The target is a cupin domain-containing protein from Halobacteria, and the binder is a nanobody, with residues numbered sequentially along each chain.

Target sequence: MALTVQPSEVLEAYVPDEGIELRPLVSSDDLMVVRVDIAPSATLQVHEHPHEQAGYVAEGSFTFTGDETRDVEEGDGYYVPPGHRHGVEGGDDHAVAIDAFTPAREGYRERFDHL
Starting nanobody: QVQLQESGGGLVQAGGSLRLSCAASERTFSKYNMGWFRQGPGKEREFAAAISRDFGSIYYADSVKGRFTISRDNDKNTVYLQMNSLKPDDTAVYYCAATERPGGSQVLTPSFWDYWGQGTQVTVSS

This is the structural model for those sequences.
Amino acid sequence: MALTVQPSEVLEAYVPDEGIELRPLVSSDDLMVVRVDIAPSATLQVHEHPHEQAGYVAEGSFTFTGDETRDVEEGDGYYVPPGHRHGVEGGDDHAVAIDAFTPAREGYRERFDHL
Amino acid sequence: QVQLQESGGGLVQAGGSLRLSCAASERTFSKYNMGWFRQGPGKEREFAAAISRDFGSIYYADSVKGRFTISRDNDKNTVYLQMNSLKPDDTAVYYCAATERPGGSQVLTPSFWDYWGQGTQVTVSS
């Protein structure tokens, strides 16, 4: 497998909830990186998954909801253990998070041609 | 047009367990979000659990969190609902549902779902 570079600007988003845009950037079977755009005041429904999730707030701020309520801001890293229930509440401004998942989350390849 | 058939319902004492199964027709099961809803006596149909096709996200109603587990087996075209620590309030007809539409919070809403099974009765005695 060769080095892969995917510009995010050309990707169509998966939109599970209004104002929440997910763009899987790159993936192998074991690792997946997703750009998450969060519009002001947007919410992502509380959910869970067996995949480990680690992330970084590249821009803006938002609040994790679910099993815990935690504010995060630009420059913060975070870790979501397998099965931990979490959702998102956007703040006053647009936010960008970069999330890594292991293993890669299923179904994404059927939706995204570049992966 | 996927067809859904639930099984595994029955009578169980409070504190007991049941596993519901929902078999889908032999078509492309993996393209569907799958969910379980329930309707108790005199009540509206309410959300219990869902597992999304995209990203594998799992959703539970607060009333069943920690007691119910949804899972799917794409090779067998089947979705399961493992129900533990059952309570009399869990008495209901349980319905399997499917849709291809992308969803987050919409999975909680019955009108979001396109295909429904016939239902299987779960009765929990005190």

Every effect described below is computed rather than measured: the structures are predictions, and each variant is judged on its modelled binding interface.

## Trial 1: D54N + S57K

What happens when two CDR2 residues of the starting design change together, D54 losing its negative charge to asparagine and the small S57 becoming a long, positive lysine?

Result: This variant is predicted to strongly destabilize the complex, so the starting design remains the best so far. Originally, the binder's D54 packs against Y14 and R111 of the target and forms a salt bridge with R111, while S57 packs against H47 and hydrogen-bonds to R105. With both mutations, the model finds no binding pose it can trust. Asparagine has no charge to pair with R111, which probably hurts, but the trial can't separate the two mutations.

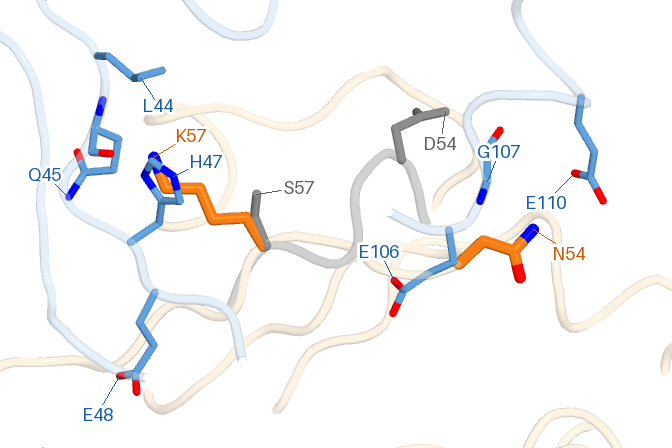
D54N + S57K, laid onto the earlier design's pose, with the old side chains in gray, the new ones in orange and target residues including H47, E106 and E110 in blue. Each close-up shows one of several predicted models, with close polar atoms joined by dashes; the description keeps to bonds found in a majority of the models.

## Trial 2: S57A + P102Y

How does the starting design respond if S57 in CDR2 is trimmed to alanine while P102 in CDR3 becomes a large, aromatic tyrosine?

Result: Predicted affinity decreases sharply, and the mutations are dropped. S57 starts with a hydrogen bond to the target's R105 and packing against H47; P102 packs against Y14. The variant's placement on the target is too uncertain to read new contacts from. Alanine can't make the side-chain hydrogen bond that serine can, a likely cost, though tyrosine's added bulk could matter as much.

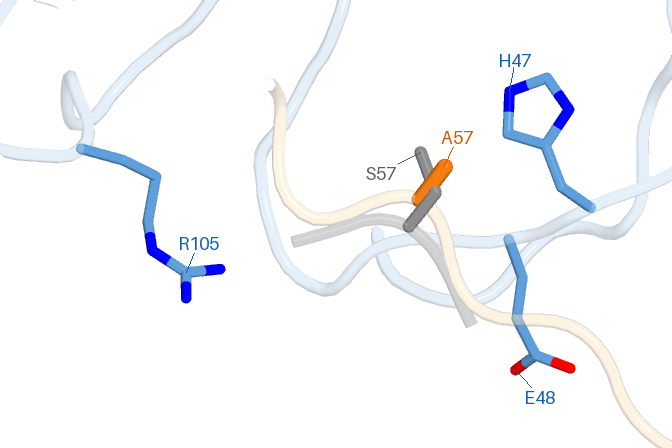
S57A, shown with target residues H47, E48 and R105.

## Trial 3: R101G + Q106G

Both of these mutations are in CDR3. What does the loop do when R101 and Q106 each give up their side chain for glycine?

Result: The variant is predicted to destabilize the complex, and the best design so far is unchanged. Neither position has a lasting contact with the target, before or after. The differences appear between them: the binder's G104 loses its backbone-to-backbone hydrogen bond with P16, while G103 gains a backbone hydrogen bond to Y14. Glycine is the most flexible residue, so a looser loop is a plausible cause.

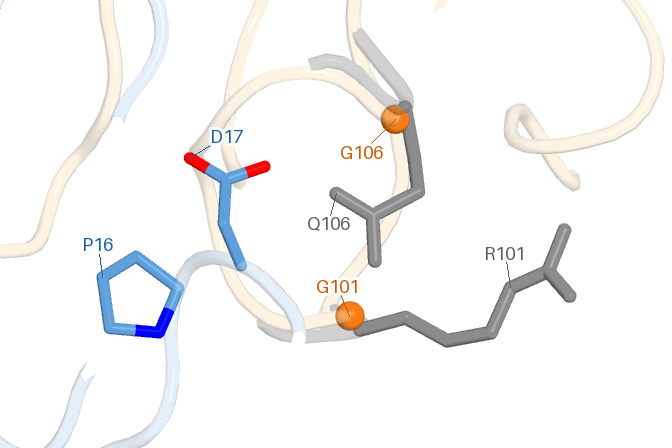
R101G + Q106G, shown with target residues P16 and D17.

## Trial 4: R53W + L108M

Can CDR2 use a broad aromatic side chain in place of the positive R53, while L108 in CDR3 is exchanged for the similarly greasy methionine?

Result: Binding is predicted to diminish greatly, so neither mutation is kept. R53 begins close to the target's R111, a pairing of like charges. W53 removes that clash and packs against Y14, G107, Y108 and R111, yet its neighbors pay: D54 loses its salt bridge with R111, and F55 no longer packs against Y14. M108 still packs against Q45, as L108 does. The bulky tryptophan may be displacing better contacts, although the pair was not split.

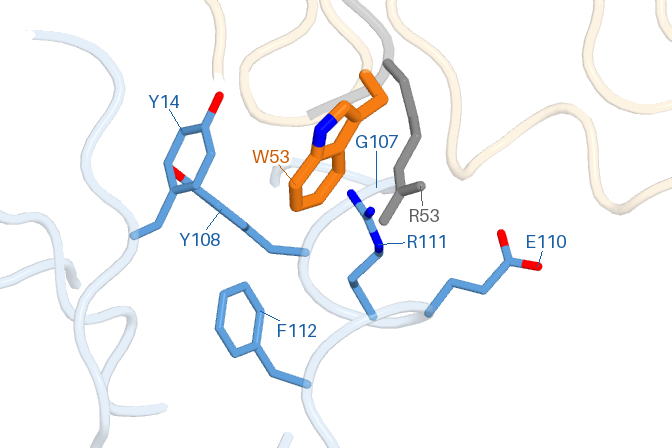
R53W, shown with target residues including Y14, G107, Y108 and R111.

## Trial 5: G103R

What if G103, a CDR3 residue with no side chain, becomes a long, positively charged arginine?

Result: This single mutation is predicted to destabilize the complex by a wide margin, and it is discarded. G103 makes only slight contact with the target's Y14 and P16. Once arginine is there, no dependable pose emerges. The likeliest reading is that this tight spot has little room for so large a side chain.

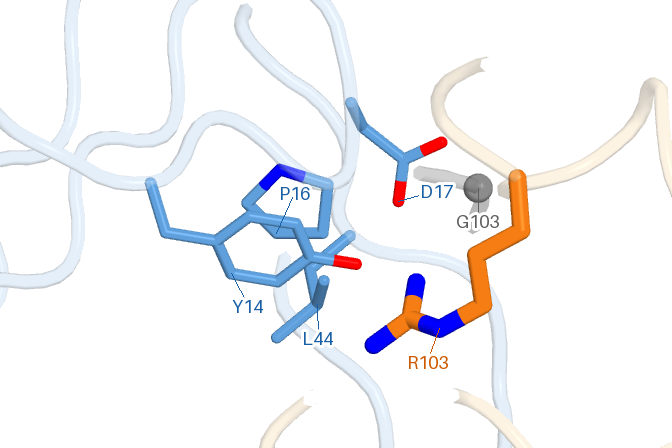
G103R, shown with target residues Y14, P16, D17 and L44.

## Trial 6: S105K

Still in CDR3, what changes when the small, neutral S105 is replaced by lysine, which is longer and positively charged?

Result: Predicted affinity increases, and S105K is carried forward in the new best design so far. The backbone hydrogen bond from position 105 to the target's D17 survives. The serine's side-chain hydrogen bond to D17 gives way to a salt bridge, and the lysine also hydrogen-bonds to T43, both to its backbone and to its side chain. Packing against Q45 remains. Opposite charges attract, so a lysine facing D17 plausibly accounts for the gain.

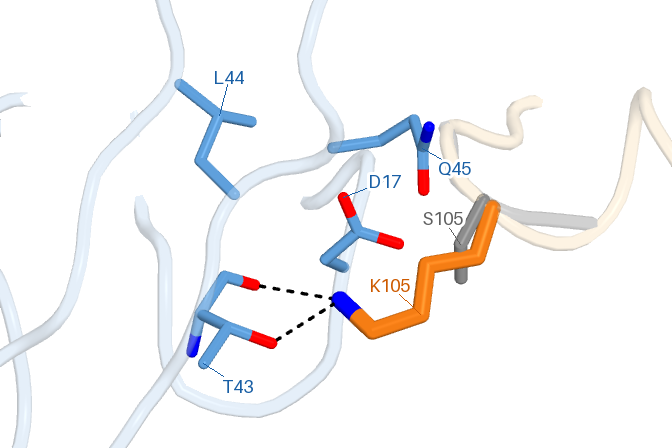
S105K, shown with target residues D17, T43, L44 and Q45.

## Trial 7: I58L + P102I

With K105 in place, how does the design take two hydrophobic exchanges, I58 to leucine in CDR2 and P102 to isoleucine in CDR3?

Result: The pair is predicted to stabilize the complex, and both mutations join S105K in the best design so far. L58 keeps what I58 has, a backbone-to-backbone hydrogen bond with the target's E48 and packing against it. I102 still packs against Y14, as P102 does, and now reaches R111 too. Elsewhere, R53 gains a salt bridge with E110, and K105 packs against T43. Isoleucine's larger greasy surface may help at 102, but the two mutations are never tested apart.

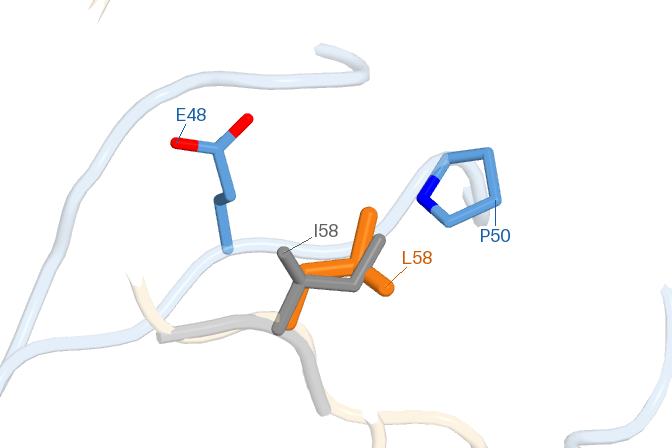
I58L, shown with target residues E48 and P50.

## Trial 8: F55E + K105V

Two kinds of chemistry switch here: the aromatic F55 in CDR2 becomes a negative glutamate, and the newly added K105 in CDR3 becomes a neutral valine. Does the interface hold?

Result: Binding is predicted to diminish severely, and the best design so far keeps F55 and K105. F55 packs against Y14, L22, P24, M32, R105 and F112 of the target, and its backbone hydrogen-bonds to R105 and E106. K105 holds D17 and T43. The variant has no reliable pose. A charged glutamate probably suits the greasy surface around L22, P24 and M32 poorly, but losing the lysine could contribute too.

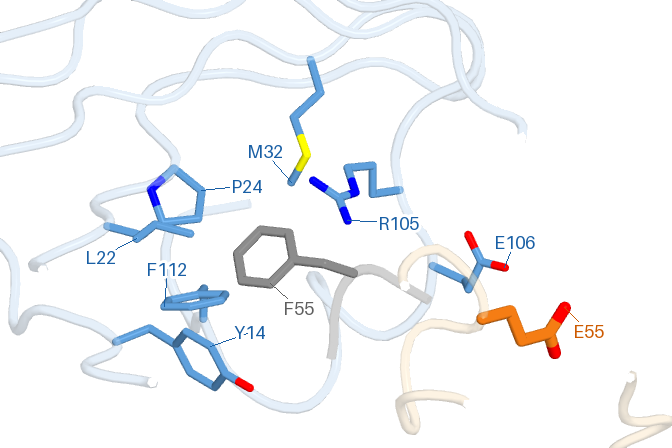
F55E, laid onto the earlier design's pose, with target residues including L22, P24, M32 and F112.

## Trial 9: L108E

How much does it matter that CDR3 position 108 is hydrophobic, if L108 alone becomes a negatively charged glutamate?

Result: Predicted affinity decreases by a large amount, so L108 stays. Its one recorded contact is packing against the target's Q45, and with glutamate the pose can no longer be trusted. Glutamate gives up greasy surface for a charge that the neutral Q45 can't pair with. Still, one contact seems too little to explain so large a drop.

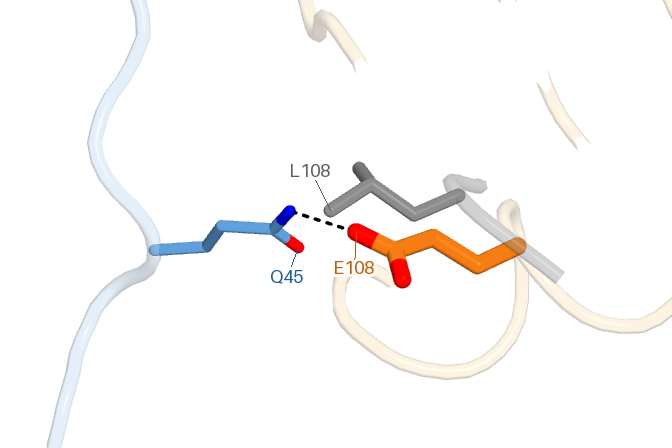
L108E, shown with target residue Q45.

## Trial 10: I102V

Does I102 in CDR3 need its full size, or will valine, slightly smaller and just as greasy, do?

Result: The mutation is predicted to leave binding essentially unchanged, and I102 is retained. V102 keeps the packing against the target's Y14 but loses the packing against R111. That second contact therefore seems to add little by itself.

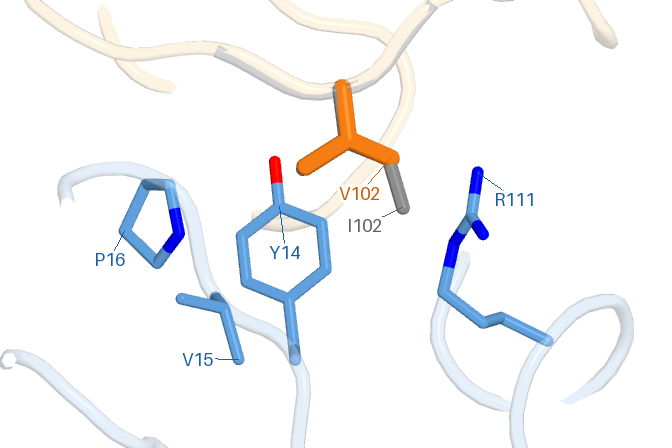
I102V, shown with target residues Y14, V15, P16 and R111.

## Trial 11: G56S + I102E

What if position 102 carries a negative charge instead, with I102 becoming glutamate while G56 in CDR2 gains a small serine side chain?

Result: The variant is predicted to destabilize the complex badly, and it goes no further. On paper, E102 looks well connected: it packs against the target's Y14 and R111, hydrogen-bonds to Y14 and forms a salt bridge with R111. But D54 stops packing against those same two residues, shifting to G107, and F55 loses its packing against L22. S56, like G56, makes only fleeting contact. The new charge may disturb more than it adds, though G56S could share the blame.

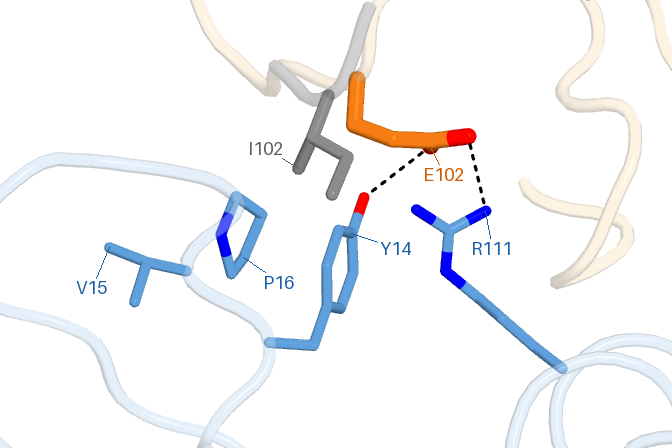
I102E, shown with target residues Y14, V15, P16 and R111.

## Trial 12: E100D

Glutamate and aspartate carry the same charge and differ by one carbon in length. Does that matter at E100 in CDR3?

Result: It does in the model: predicted affinity decreases sharply, and E100 remains. The original residue only grazes the target's R111, and the aspartate variant yields no dependable pose. Such a faint contact doesn't explain an effect this large, so the cause stays open.

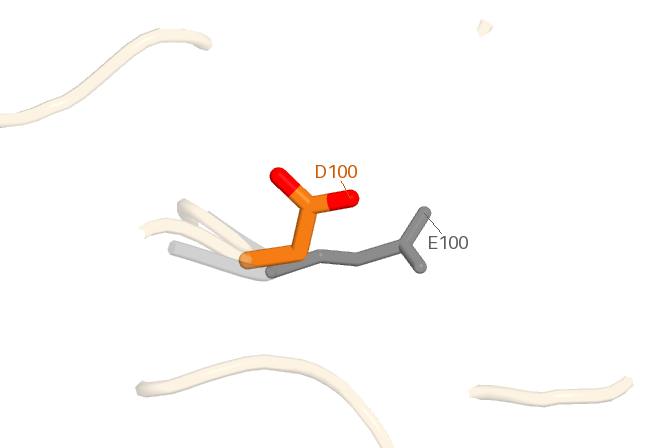
E100D, with no target residue close enough to be drawn.

## Trial 13: S30T

In CDR1, how does the design respond when S30 gains one extra methyl group as threonine?

Result: No real change in binding is predicted, and S30 stays. Both residues touch the target's E110 only lightly. A small, similar side chain at the margin of the interface would be expected to have little effect.

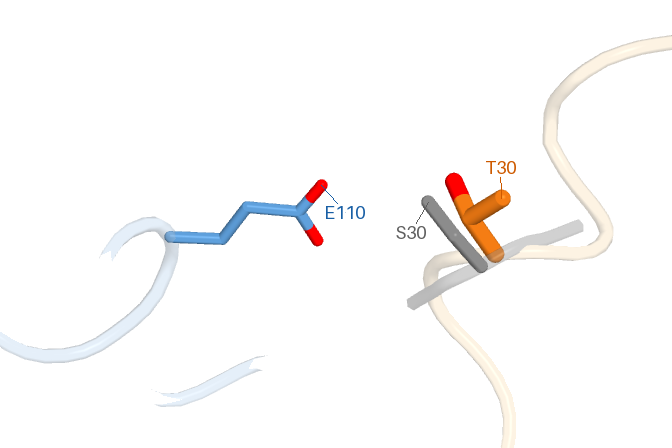
S30T, shown with target residue E110.

## Trial 14: G104V

Can the CDR3 glycine G104 accept a branched, greasy side chain such as valine?

Result: The mutation is predicted to diminish binding greatly, and the glycine is kept. G104 forms a backbone-to-backbone hydrogen bond with the target's P16, and no trustworthy pose preserves it in the variant. Valine is bulkier and less flexible than glycine, which probably makes that close backbone approach harder.

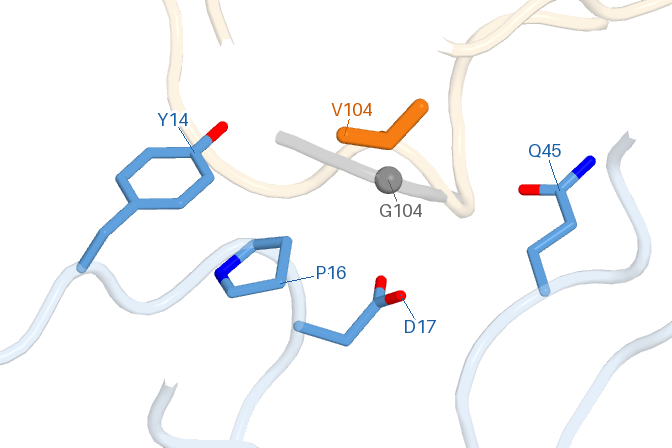
G104V, shown with target residues Y14, P16, D17 and Q45.

## Trial 15: F55N + I102K

Two hydrophobic residues turn polar at once: F55 in CDR2 becomes asparagine, and I102 in CDR3 becomes a positive lysine. What is left of the interface?

Result: Little that the model can place with confidence; the complex is predicted to be strongly destabilized, and both mutations are rejected. F55 gives up its broad packing, which includes the target's L22, P24 and M32, and I102 its packing against Y14 and R111. Small, polar asparagine is likely a poor stand-in for phenylalanine, while K102 would bring a positive charge toward R111. Their shares can't be separated.

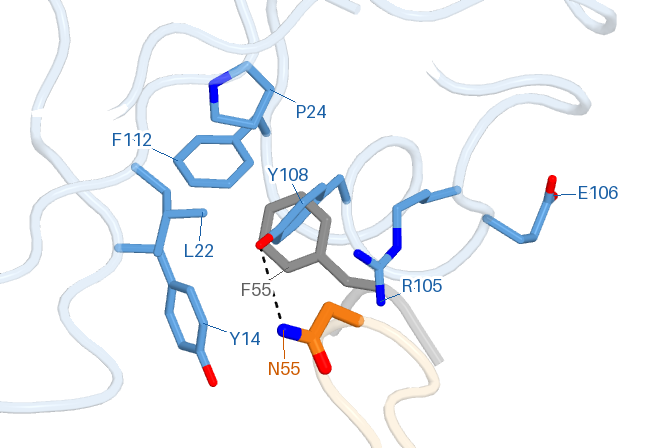
F55N, shown with target residues including L22, P24, R105 and F112.

## Trial 16: I102Y

If position 102 stays uncharged but grows into a large aromatic ring, does the tyrosine serve as well as I102?

Result: No, predicted affinity decreases markedly, and I102 holds its place. Y102 still packs against the target's Y14 but not against R111, and R53 is no longer close to R111. The lost packing can't be the whole story, because V102 loses it too at no clear cost. Tyrosine's size may be the problem, but the contacts don't settle it.

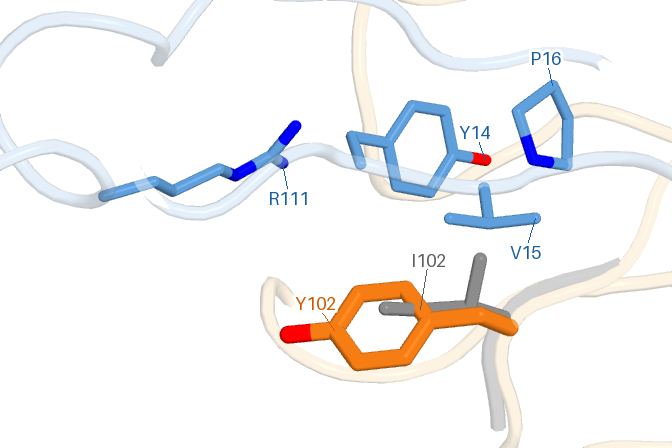
I102Y, shown with target residues Y14, V15, P16 and R111.

## The final design

The best design overall carries three mutations, S105K, I58L and P102I, and is predicted to bind far better than the starting nanobody.

Final nanobody: QVQLQESGGGLVQAGGSLRLSCAASERTFSKYNMGWFRQGPGKEREFAAAISRDFGSLYYADSVKGRFTISRDNDKNTVYLQMNSLKPDDTAVYYCAATERIGGKQVLTPSFWDYWGQGTQVTVSS

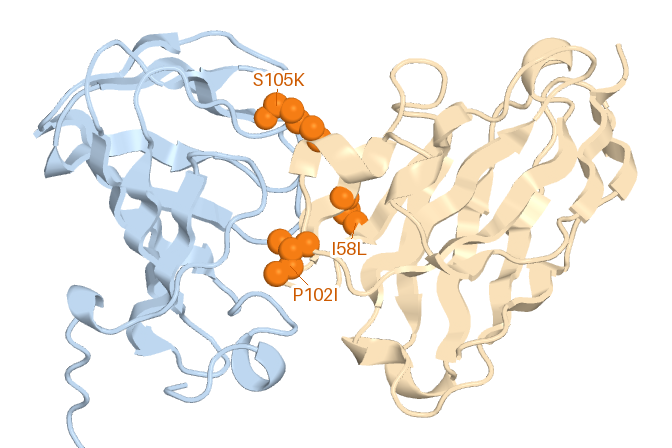
The whole final complex, with the target in pale blue, the binder in pale orange and the side chains that differ from the start as orange spheres.

## What this target wants from a binder

The predictions favor a CDR2 that combines a greasy anchor with charge and polarity. F55 covers the target's L22, P24 and M32, and both variants that replace it with a polar or charged residue fare far worse, though each carries a second mutation. Beside it, a negative D54 pairs with R111 and a small, polar S57 hydrogen-bonds to R105; these too were changed only in pairs. At 58, isoleucine and leucine make the same contacts with E48.

In CDR3, the clearest lesson is position 105, where a long, positive lysine reaches D17 and T43. Position 102 favors a mid-sized aliphatic side chain against Y14: isoleucine and valine score alike, tyrosine alone is much worse, and glutamate and lysine fail in company. Glycines at 103 and 104 are best left alone, since a large or branched side chain at either is predicted to be very costly. L108 should not become charged, and E100 should keep its length, even if the contacts don't show why.

The main thing to avoid is judging a mutation by its new contacts alone. W53 and E102 both gain contacts with the target, yet their variants lose ground as neighboring contacts break.